Student: What is the target?

Tutor: It is a DRBM domain-containing protein from Rhizoctonia solani, possibly just one domain of it. The site spans a helical face, a neighbouring strand and nearby loops.

Student: Here is the target sequence: MAGAYQFQSPTQYLTYHAQLQEWADRNHVLLEWQLLQTEYVNGVSVHSVCPSIAGNRVTWAVGRGRQMKHAKDASAEVLINTPGALSQALNGRG

The starting binder is a nanobody, numbered sequentially along its chain: QVQLQESGGGLVQAGGSLRLSCAASGSTSSIVLTGWYRQAPGKEREQVAGIASDDFTAYADSVKGRFTISRDNDTVYLQMNSLKPEDTAVYYCAARAFSPDYNTGLLKYWGQGTQVTVSS

Backbone model:
Amino acid sequence: MAGAYQFQSPTQYLTYHAQLQEWADRNHVLLEWQLLQTEYVNGVSVHSVCPSIAGNRVTWAVGRGRQMKHAKDASAEVLINTPGALSQALNGRG
Amino acid sequence: QVQLQESGGGLVQAGGSLRLSCAASGSTSSIVLTGWYRQAPGKEREQVAGIASDDFTAYADSVKGRFTISRDNDTVYLQMNSLKPEDTAVYYCAARAFSPDYNTGLLKYWGQGTQVTVSS
């Protein structure tokens, strides 16, 4: 059913990023990731990303991480744990 | 690294209002999302509202139109209007923050909870 994905507590095999991608696939929504910046913090690079959902950047759902996978997971965690945000994204298309 | 202190709970009659406060201290600049959760006896904890770092707000369907989340500096509020007996629960503030080394996912911090009781 479109929109009927049940998010779960993550495991090493089922991350927030993976769950968000599955949600997007089931809802026929394009999920992309935008690199906002890379900065150095105490000598290590830190990437900041946000998702684009159906072509719209979701700038409030920022994730930061030393690897892109961690940044995407943090971003997905923010988005998934903001109540009603994903439903609003689907409804905002039309 | 982040401490959360809730206040504002109490006993109120149906149709009444309460305002909860969540004061954050410590490494508050790392907070990316603050939310209110509630847990009634015998039920799973549920998310009721959230506010992101750029003041985007969102609500669970069960509280839309009745509850308003807001932020002033390091304090997040939950204004609860038109309260119903089914809103009776312990309300928890939670914050999600970037880890100091950015080597893992977000860190979660919880307050101690504040009881809200709505009598009929």
């Amino acid at each position: 059913m479109a929109g009927a994905y049940q998010f779960q507590s993550p495991t090493q095999y089922l991350t927030y990023h993976a769950q968000l991608q599955e949600w997007a696939d089931r809802n026929h929504v394009l999920l992309e990731w935008q690199l906002l910046q890379t900065e150095y913090v105490n000598g290590v690079s830190v990437h900041s990303v946000c998702p684009s959902i159906a072509g719209n950047r979701v700038t409030w759902a920022v994730g930061r991480g030393r690897q892109m996978k961690h940044a995407k997971d943090a971003s997905a965690e923010v988005l998934i744990n903001t109540p009603g945000a994903l439903s609003q994204a689907l409804n905002g298309r039309g | 690294q982040v401490q959360l202190q809730e206040s504002g709970g109490g006993l109120v009659q149906a149709g009444g209002s309460l305002r909860l406060s969540c004061a954050a201290s410590g490494s508050t600049s790392s907070i990316v999302l603050t939310g209110w959760y509630r847990q009634a006896p015998g039920k799973e904890r549920e998310q009721v509202a959230g506010i992101a770092s750029d003041d985007f707000t969102a609500y669970a369907d069960s509280v839309k139109g009745r509850f308003t989340i807001s932020r002033d500096n390091d304090t997040v509020y939950l204004q609860m209007n038109s309260l119903k007996p089914e809103d009776t629960a312990v309300y928890y503030c939670a914050a999600r923050a970037f880890s100091p080394d950015y080597n893992t996912g977000l860190l979660k911090y919880w307050g101690q909870g504040t009881q809200v009781t709505v009598s009929s």

How do we judge a replacement in it?

Tutor: We compare each mutant with the working design, the best so far. All structures and binding effects are predictions from computer models, not measurements.

Student: What does arginine 96 to tyrosine do, in CDR3?

Tutor: Predicted binding is about the same. Arg96 lies against the target's Glu77 and Asn81, forming a salt bridge with the first and a hydrogen bond with the second. Tyrosine keeps everything but the salt bridge, suggesting that the charge is dispensable.

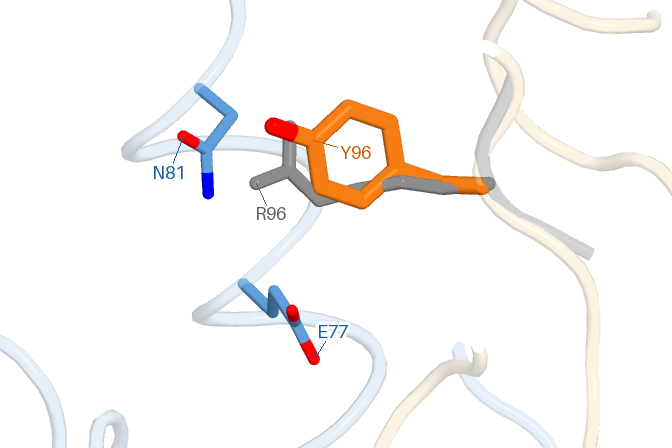
Arginine 96 to tyrosine, with the old side chain gray, the new one orange, and target Glu77 and Asn81 blue. The close-ups each come from a single predicted structure, whose polar contacts are dashed; only those that persist from model to model count as bonds in the text.

Student: And aspartate 54 to valine, in CDR2?

Tutor: Predicted binding hardly moves. Asp54 rests on the target's Trp60, while valine makes no lasting contact, so the aspartate probably contributes little.

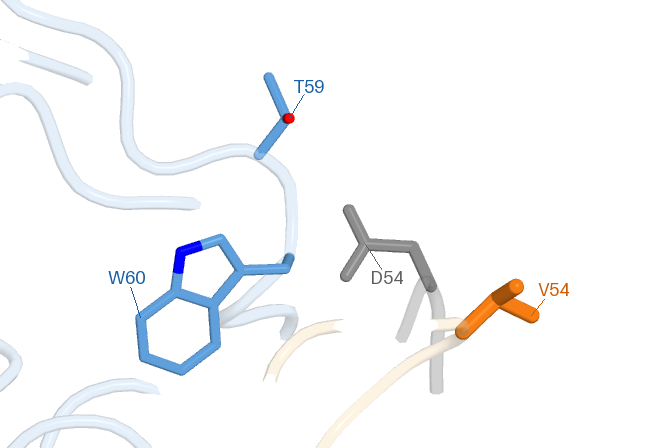
Aspartate 54 to valine, near target Thr59 and Trp60.

Student: What about arginine 96 to asparagine?

Tutor: Predicted binding is weaker, and the nanobody cannot be placed reliably. Asparagine may be too short to cover the target's Glu77 and Asn81 as arginine and tyrosine do.

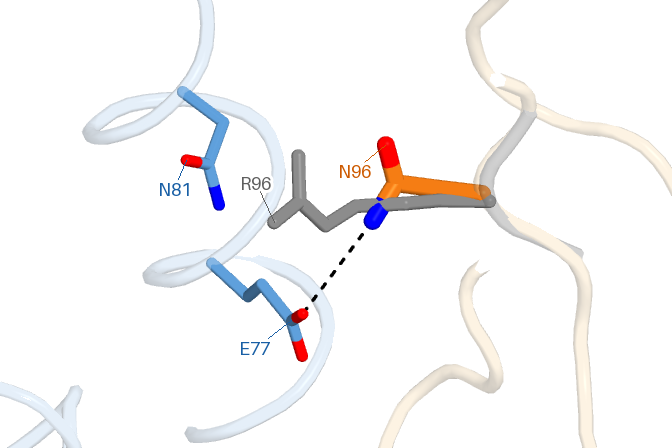
Arginine 96 to asparagine, near target Glu77 and Asn81.

Student: How does leucine 106 to glutamate fare, in CDR3?

Tutor: It gives much weaker predicted binding. Leu106 sits against the target's Ala74 and Glu77. The mutant has no dependable model, but a negative charge would plausibly be costly to bury beside Glu77.

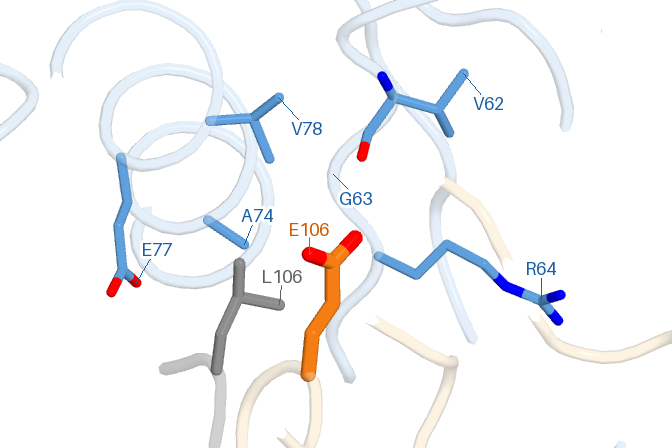
Leucine 106 to glutamate, near target Ala74, Glu77 and Val78.

Student: Suppose we change arginine 96 to lysine?

Tutor: Predicted binding becomes much weaker. The arrangement is uncertain, so we cannot tell whether the salt bridge to the target's Glu77 survives. Positive charge alone seems insufficient, perhaps because lysine lacks arginine's broad, flat end.

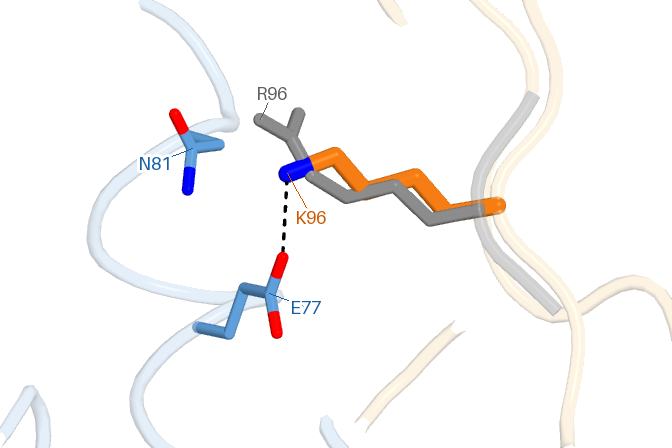
Arginine 96 to lysine, near target Glu77 and Asn81.

Student: And leucine 106 to methionine?

Tutor: This mutant has weaker predicted binding, with no trustworthy placement. Methionine is hydrophobic too, so leucine's compact, branched shape may matter against the target's Ala74 and Glu77.

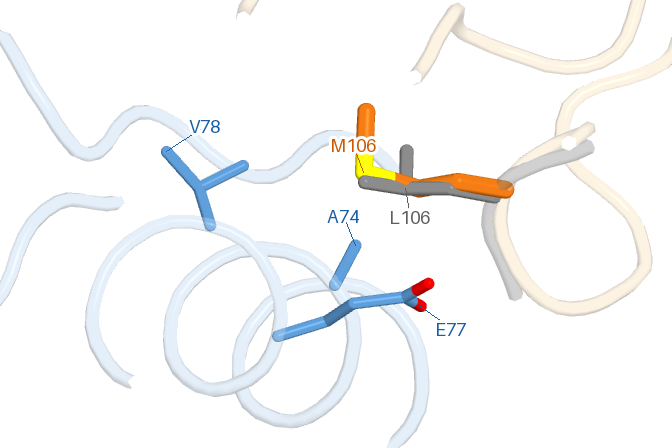
Leucine 106 to methionine, near target Ala74, Glu77 and Val78.

Student: What happens with phenylalanine 98 to leucine, in CDR3?

Tutor: Predicted binding is much weaker. Phe98 lies over Gly63 and Arg64 on the target's strand. Glycine leaves the backbone exposed, which may suit a flat ring better than leucine, although the mutant's own contacts are unresolved.

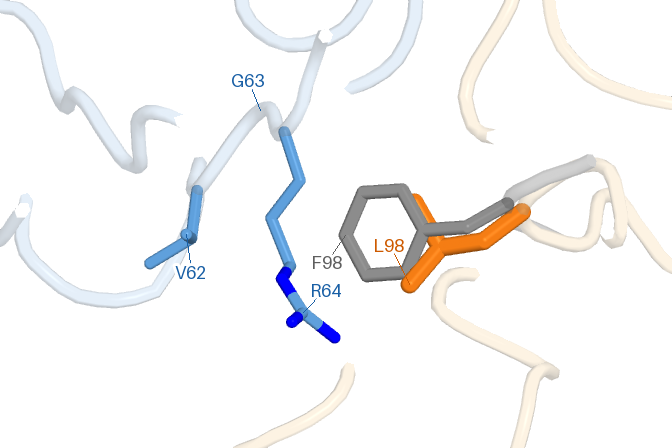
Phenylalanine 98 to leucine, near target Val62, Gly63 and Arg64.

Student: What about alanine 52 to serine, in CDR2?

Tutor: There is no real change in predicted binding. Ala52 nestles against the target's Trp60, whereas serine only grazes it. Loosening this small contact appears tolerable.

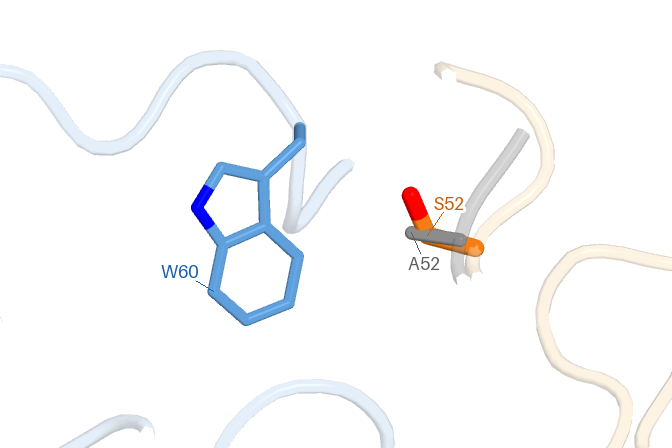
Alanine 52 to serine, near target Trp60.

Student: And threonine 104 to aspartate, in CDR3?

Tutor: Much weaker binding is predicted, and no reliable complex emerges. Thr104 only brushes the target's His70, so its contacts do not explain the loss. Aspartate might disturb the shape of the binder's loop.

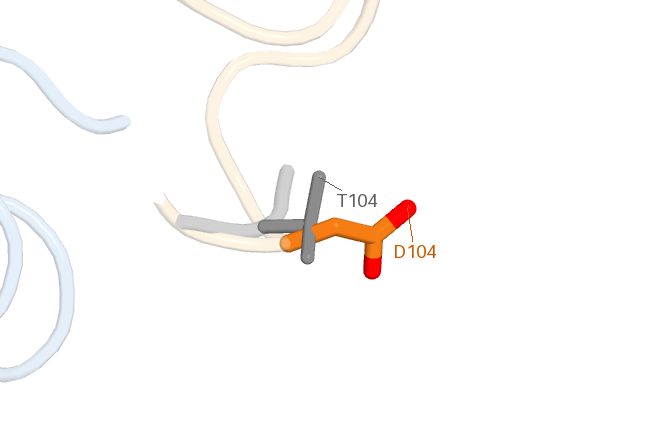
Threonine 104 to aspartate, with no target residue close enough to draw.

Student: How does aspartate 54 to methionine fare?

Tutor: Predicted binding is much stronger, and this becomes the working design. Methionine meets the target's Thr59 instead of Trp60, while the binder's Ser53 now settles against Trp60. Valine also removed the charge without helping, so methionine's longer nonpolar reach is the likelier cause.

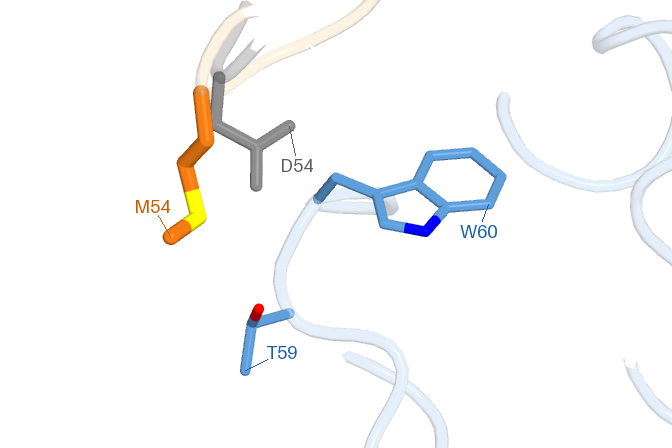
Aspartate 54 to methionine, near target Thr59 and Trp60.

Student: With Met54 in place, what does serine 53 to leucine do?

Tutor: Predicted binding stays level. Leucine keeps the contact with the target's Trp60 and adds Val62, but the binder's Asn103 loses its hold on target Arg66 and His70. Gain and loss may cancel, and Ser53 stays.

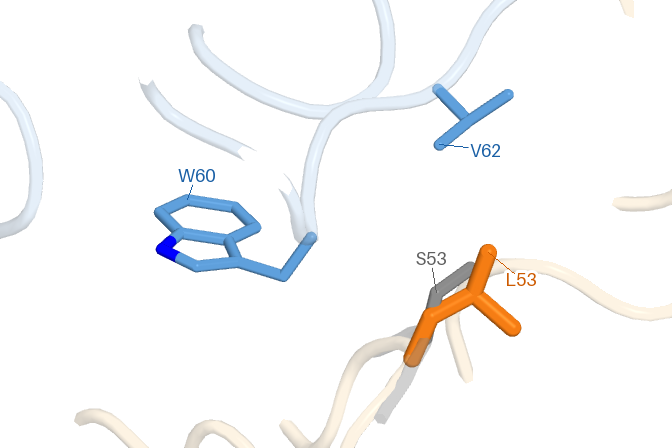
Serine 53 to leucine, near target Trp60 and Val62.

Student: And asparagine 103 to leucine, in CDR3?

Tutor: It leaves predicted binding essentially unchanged. Both residues lie against the target's Arg66 and His70 and hydrogen-bond to His70 through the backbone, which may explain why side-chain polarity matters little.

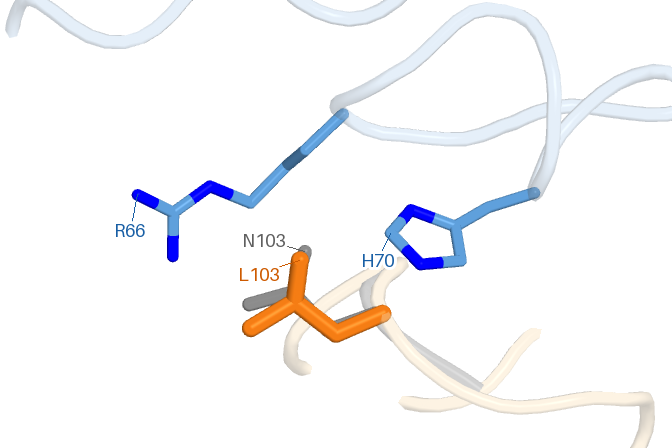
Asparagine 103 to leucine, near target Arg66 and His70.

Student: What about arginine 96 to glutamine?

Tutor: Predicted binding is much weaker. Glutamine hydrogen-bonds to the target's Glu77 and Asn81, but loses both the salt bridge and the packing against Glu77. Since uncharged tyrosine was tolerated, the lost packing looks more important.

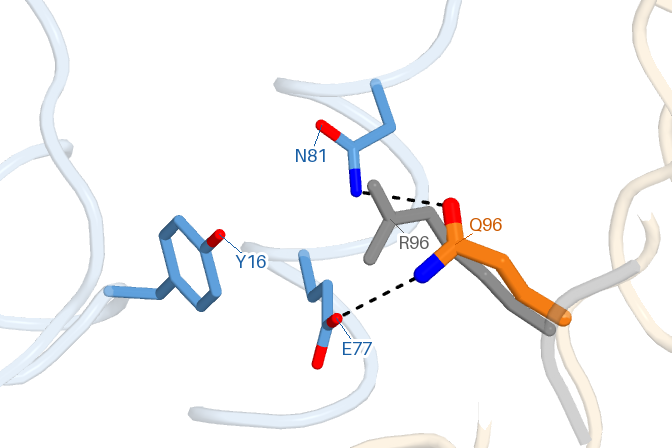
Arginine 96 to glutamine, near target Tyr16, Glu77 and Asn81.

Student: What does tyrosine 102 to serine do, in CDR3?

Tutor: The prediction is much weaker binding. Tyr102 spreads across the target's Val46, Arg64, Gly65 and Arg66. Serine keeps the Val46 contact and the backbone hydrogen bond to Arg66, and hydrogen-bonds to Arg64, while the binder's Phe98 picks up target Val62. Apparently none of this replaces the ring's broad coverage.

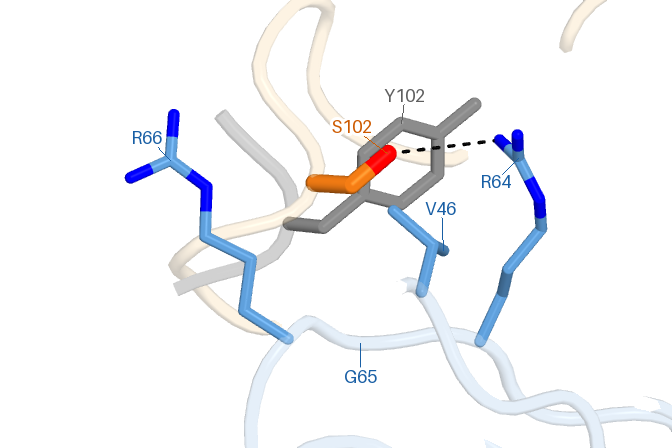
Tyrosine 102 to serine, near target Val46, Arg64, Gly65 and Arg66.

Student: And leucine 106 to histidine?

Tutor: Predicted binding turns much weaker. Histidine keeps the contact with the target's Ala74 and the backbone hydrogen bond to Glu77, but trades packing on Glu77 for another hydrogen bond. Elsewhere, contacts rearrange: some appear, while the binder's Val32 leaves target Val78 and its Phe98 leaves Gly63. As with glutamate and methionine, the fit is probably poorer than leucine's.

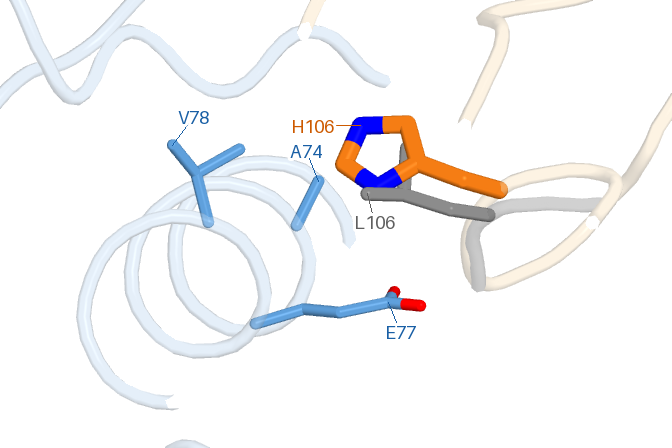
Leucine 106 to histidine, near target Ala74, Glu77 and Val78.

Student: How does alanine 58 to glycine fare, in CDR2?

Tutor: Predicted binding is stronger, so Gly58 joins Met54 in the working design. Alanine presses on the target's Pro83, whereas glycine only skims Thr82 and Pro83. The binder's Tyr59 regains a backbone-to-backbone hydrogen bond with Pro83 that the starting design had. Removing the methyl group may let the backbones approach more comfortably.

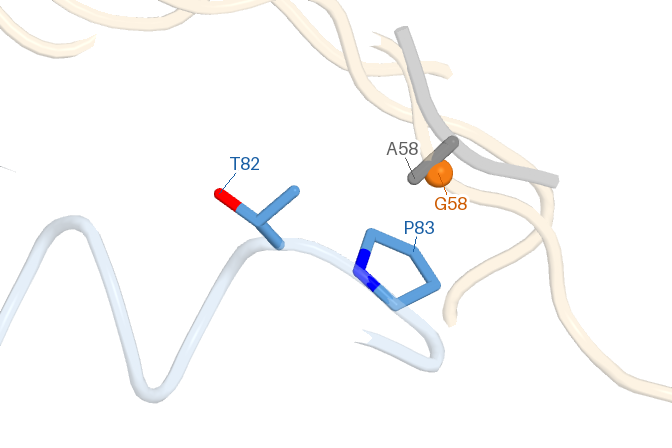
Alanine 58 to glycine, near target Thr82 and Pro83.

Student: What about arginine 96 to tryptophan?

Tutor: Predicted binding is comparable, so Arg96 stays. Tryptophan gives up the salt bridge and the hydrogen bond to the target's Asn81, but covers Glu77 and Asn81 and hydrogen-bonds to Glu77. The binder's Leu33 also reaches target Val78. Size and flatness, shared by arginine, tyrosine and tryptophan, seem to be what counts.

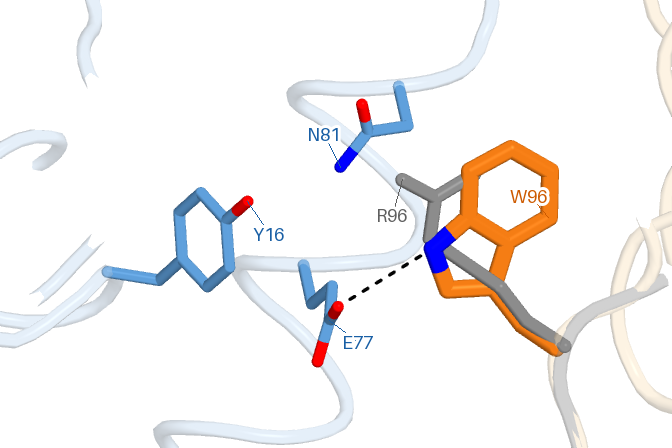
Arginine 96 to tryptophan, near target Tyr16, Glu77 and Asn81.

Student: And aspartate 101 to arginine, in CDR3?

Tutor: It makes little difference to predicted binding. Asp101 has only a glancing contact with the target's Arg66, and arginine puts a like charge nearby. Water may screen the repulsion at this peripheral spot.

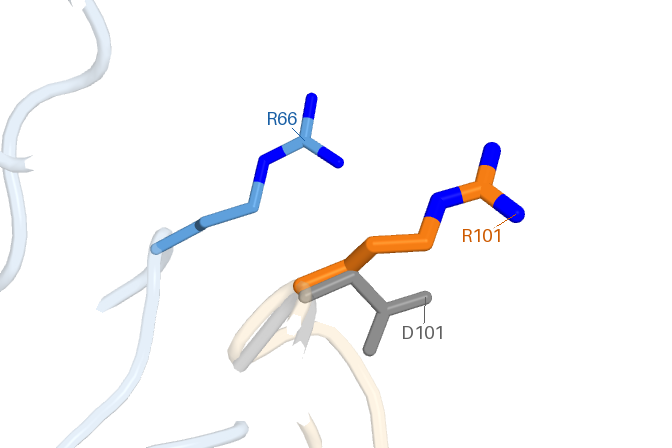
Aspartate 101 to arginine, near target Arg66.

Student: What does serine 53 to histidine do?

Tutor: Predicted binding holds steady. Histidine rests on the target's Trp60 just as serine does, and like leucine it suggests that extra bulk here brings no net benefit.

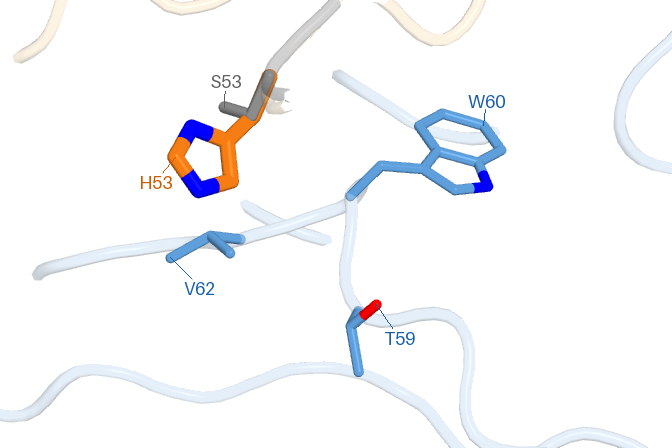
Serine 53 to histidine, near target Thr59, Trp60 and Val62.

Student: Which design comes out best overall?

Tutor: The one carrying aspartate 54 to methionine and alanine 58 to glycine. Its interface is confidently modelled, and its predicted binding is much stronger than at the start.

Its sequence is: QVQLQESGGGLVQAGGSLRLSCAASGSTSSIVLTGWYRQAPGKEREQVAGIASMDFTGYADSVKGRFTISRDNDTVYLQMNSLKPEDTAVYYCAARAFSPDYNTGLLKYWGQGTQVTVSS

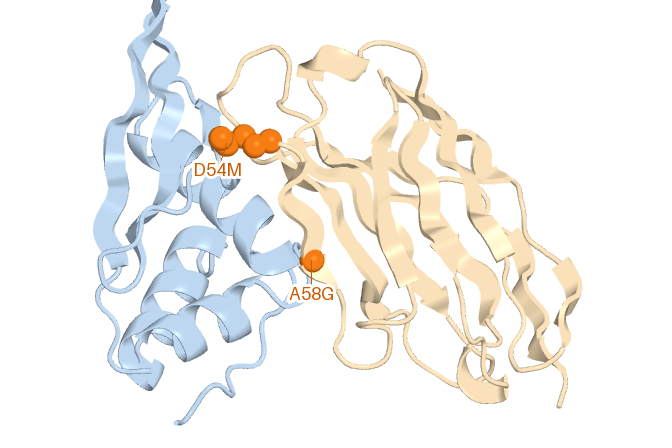
The final complex, with the target pale blue, the binder pale orange and the changed side chains as orange spheres.

Student: So what does this target want from a binder?

Tutor: The predictions favor close coverage by CDR3. On the target's helix, that means a large, flat-ended side chain at binder position 96 (arginine, tyrosine or tryptophan) over Glu77 and Asn81, and leucine at 106 against Ala74 and Glu77. On its strand, they favor the aromatic rings of the binder's Phe98 and Tyr102.

In CDR2, they favor methionine at 54 reaching target Thr59, and glycine at 58, which seems to make room for the backbone bond to target Pro83. Binder positions 52, 53, 101 and 103 tolerate the replacements tried.

They disfavor asparagine, glutamine or lysine at 96, smaller side chains at 98 and 102, aspartate at 104, and glutamate, histidine or even methionine at 106. Avoid trading well-fitted packing for a hydrogen bond, which goes with much weaker predicted binding at 96, 102 and 106.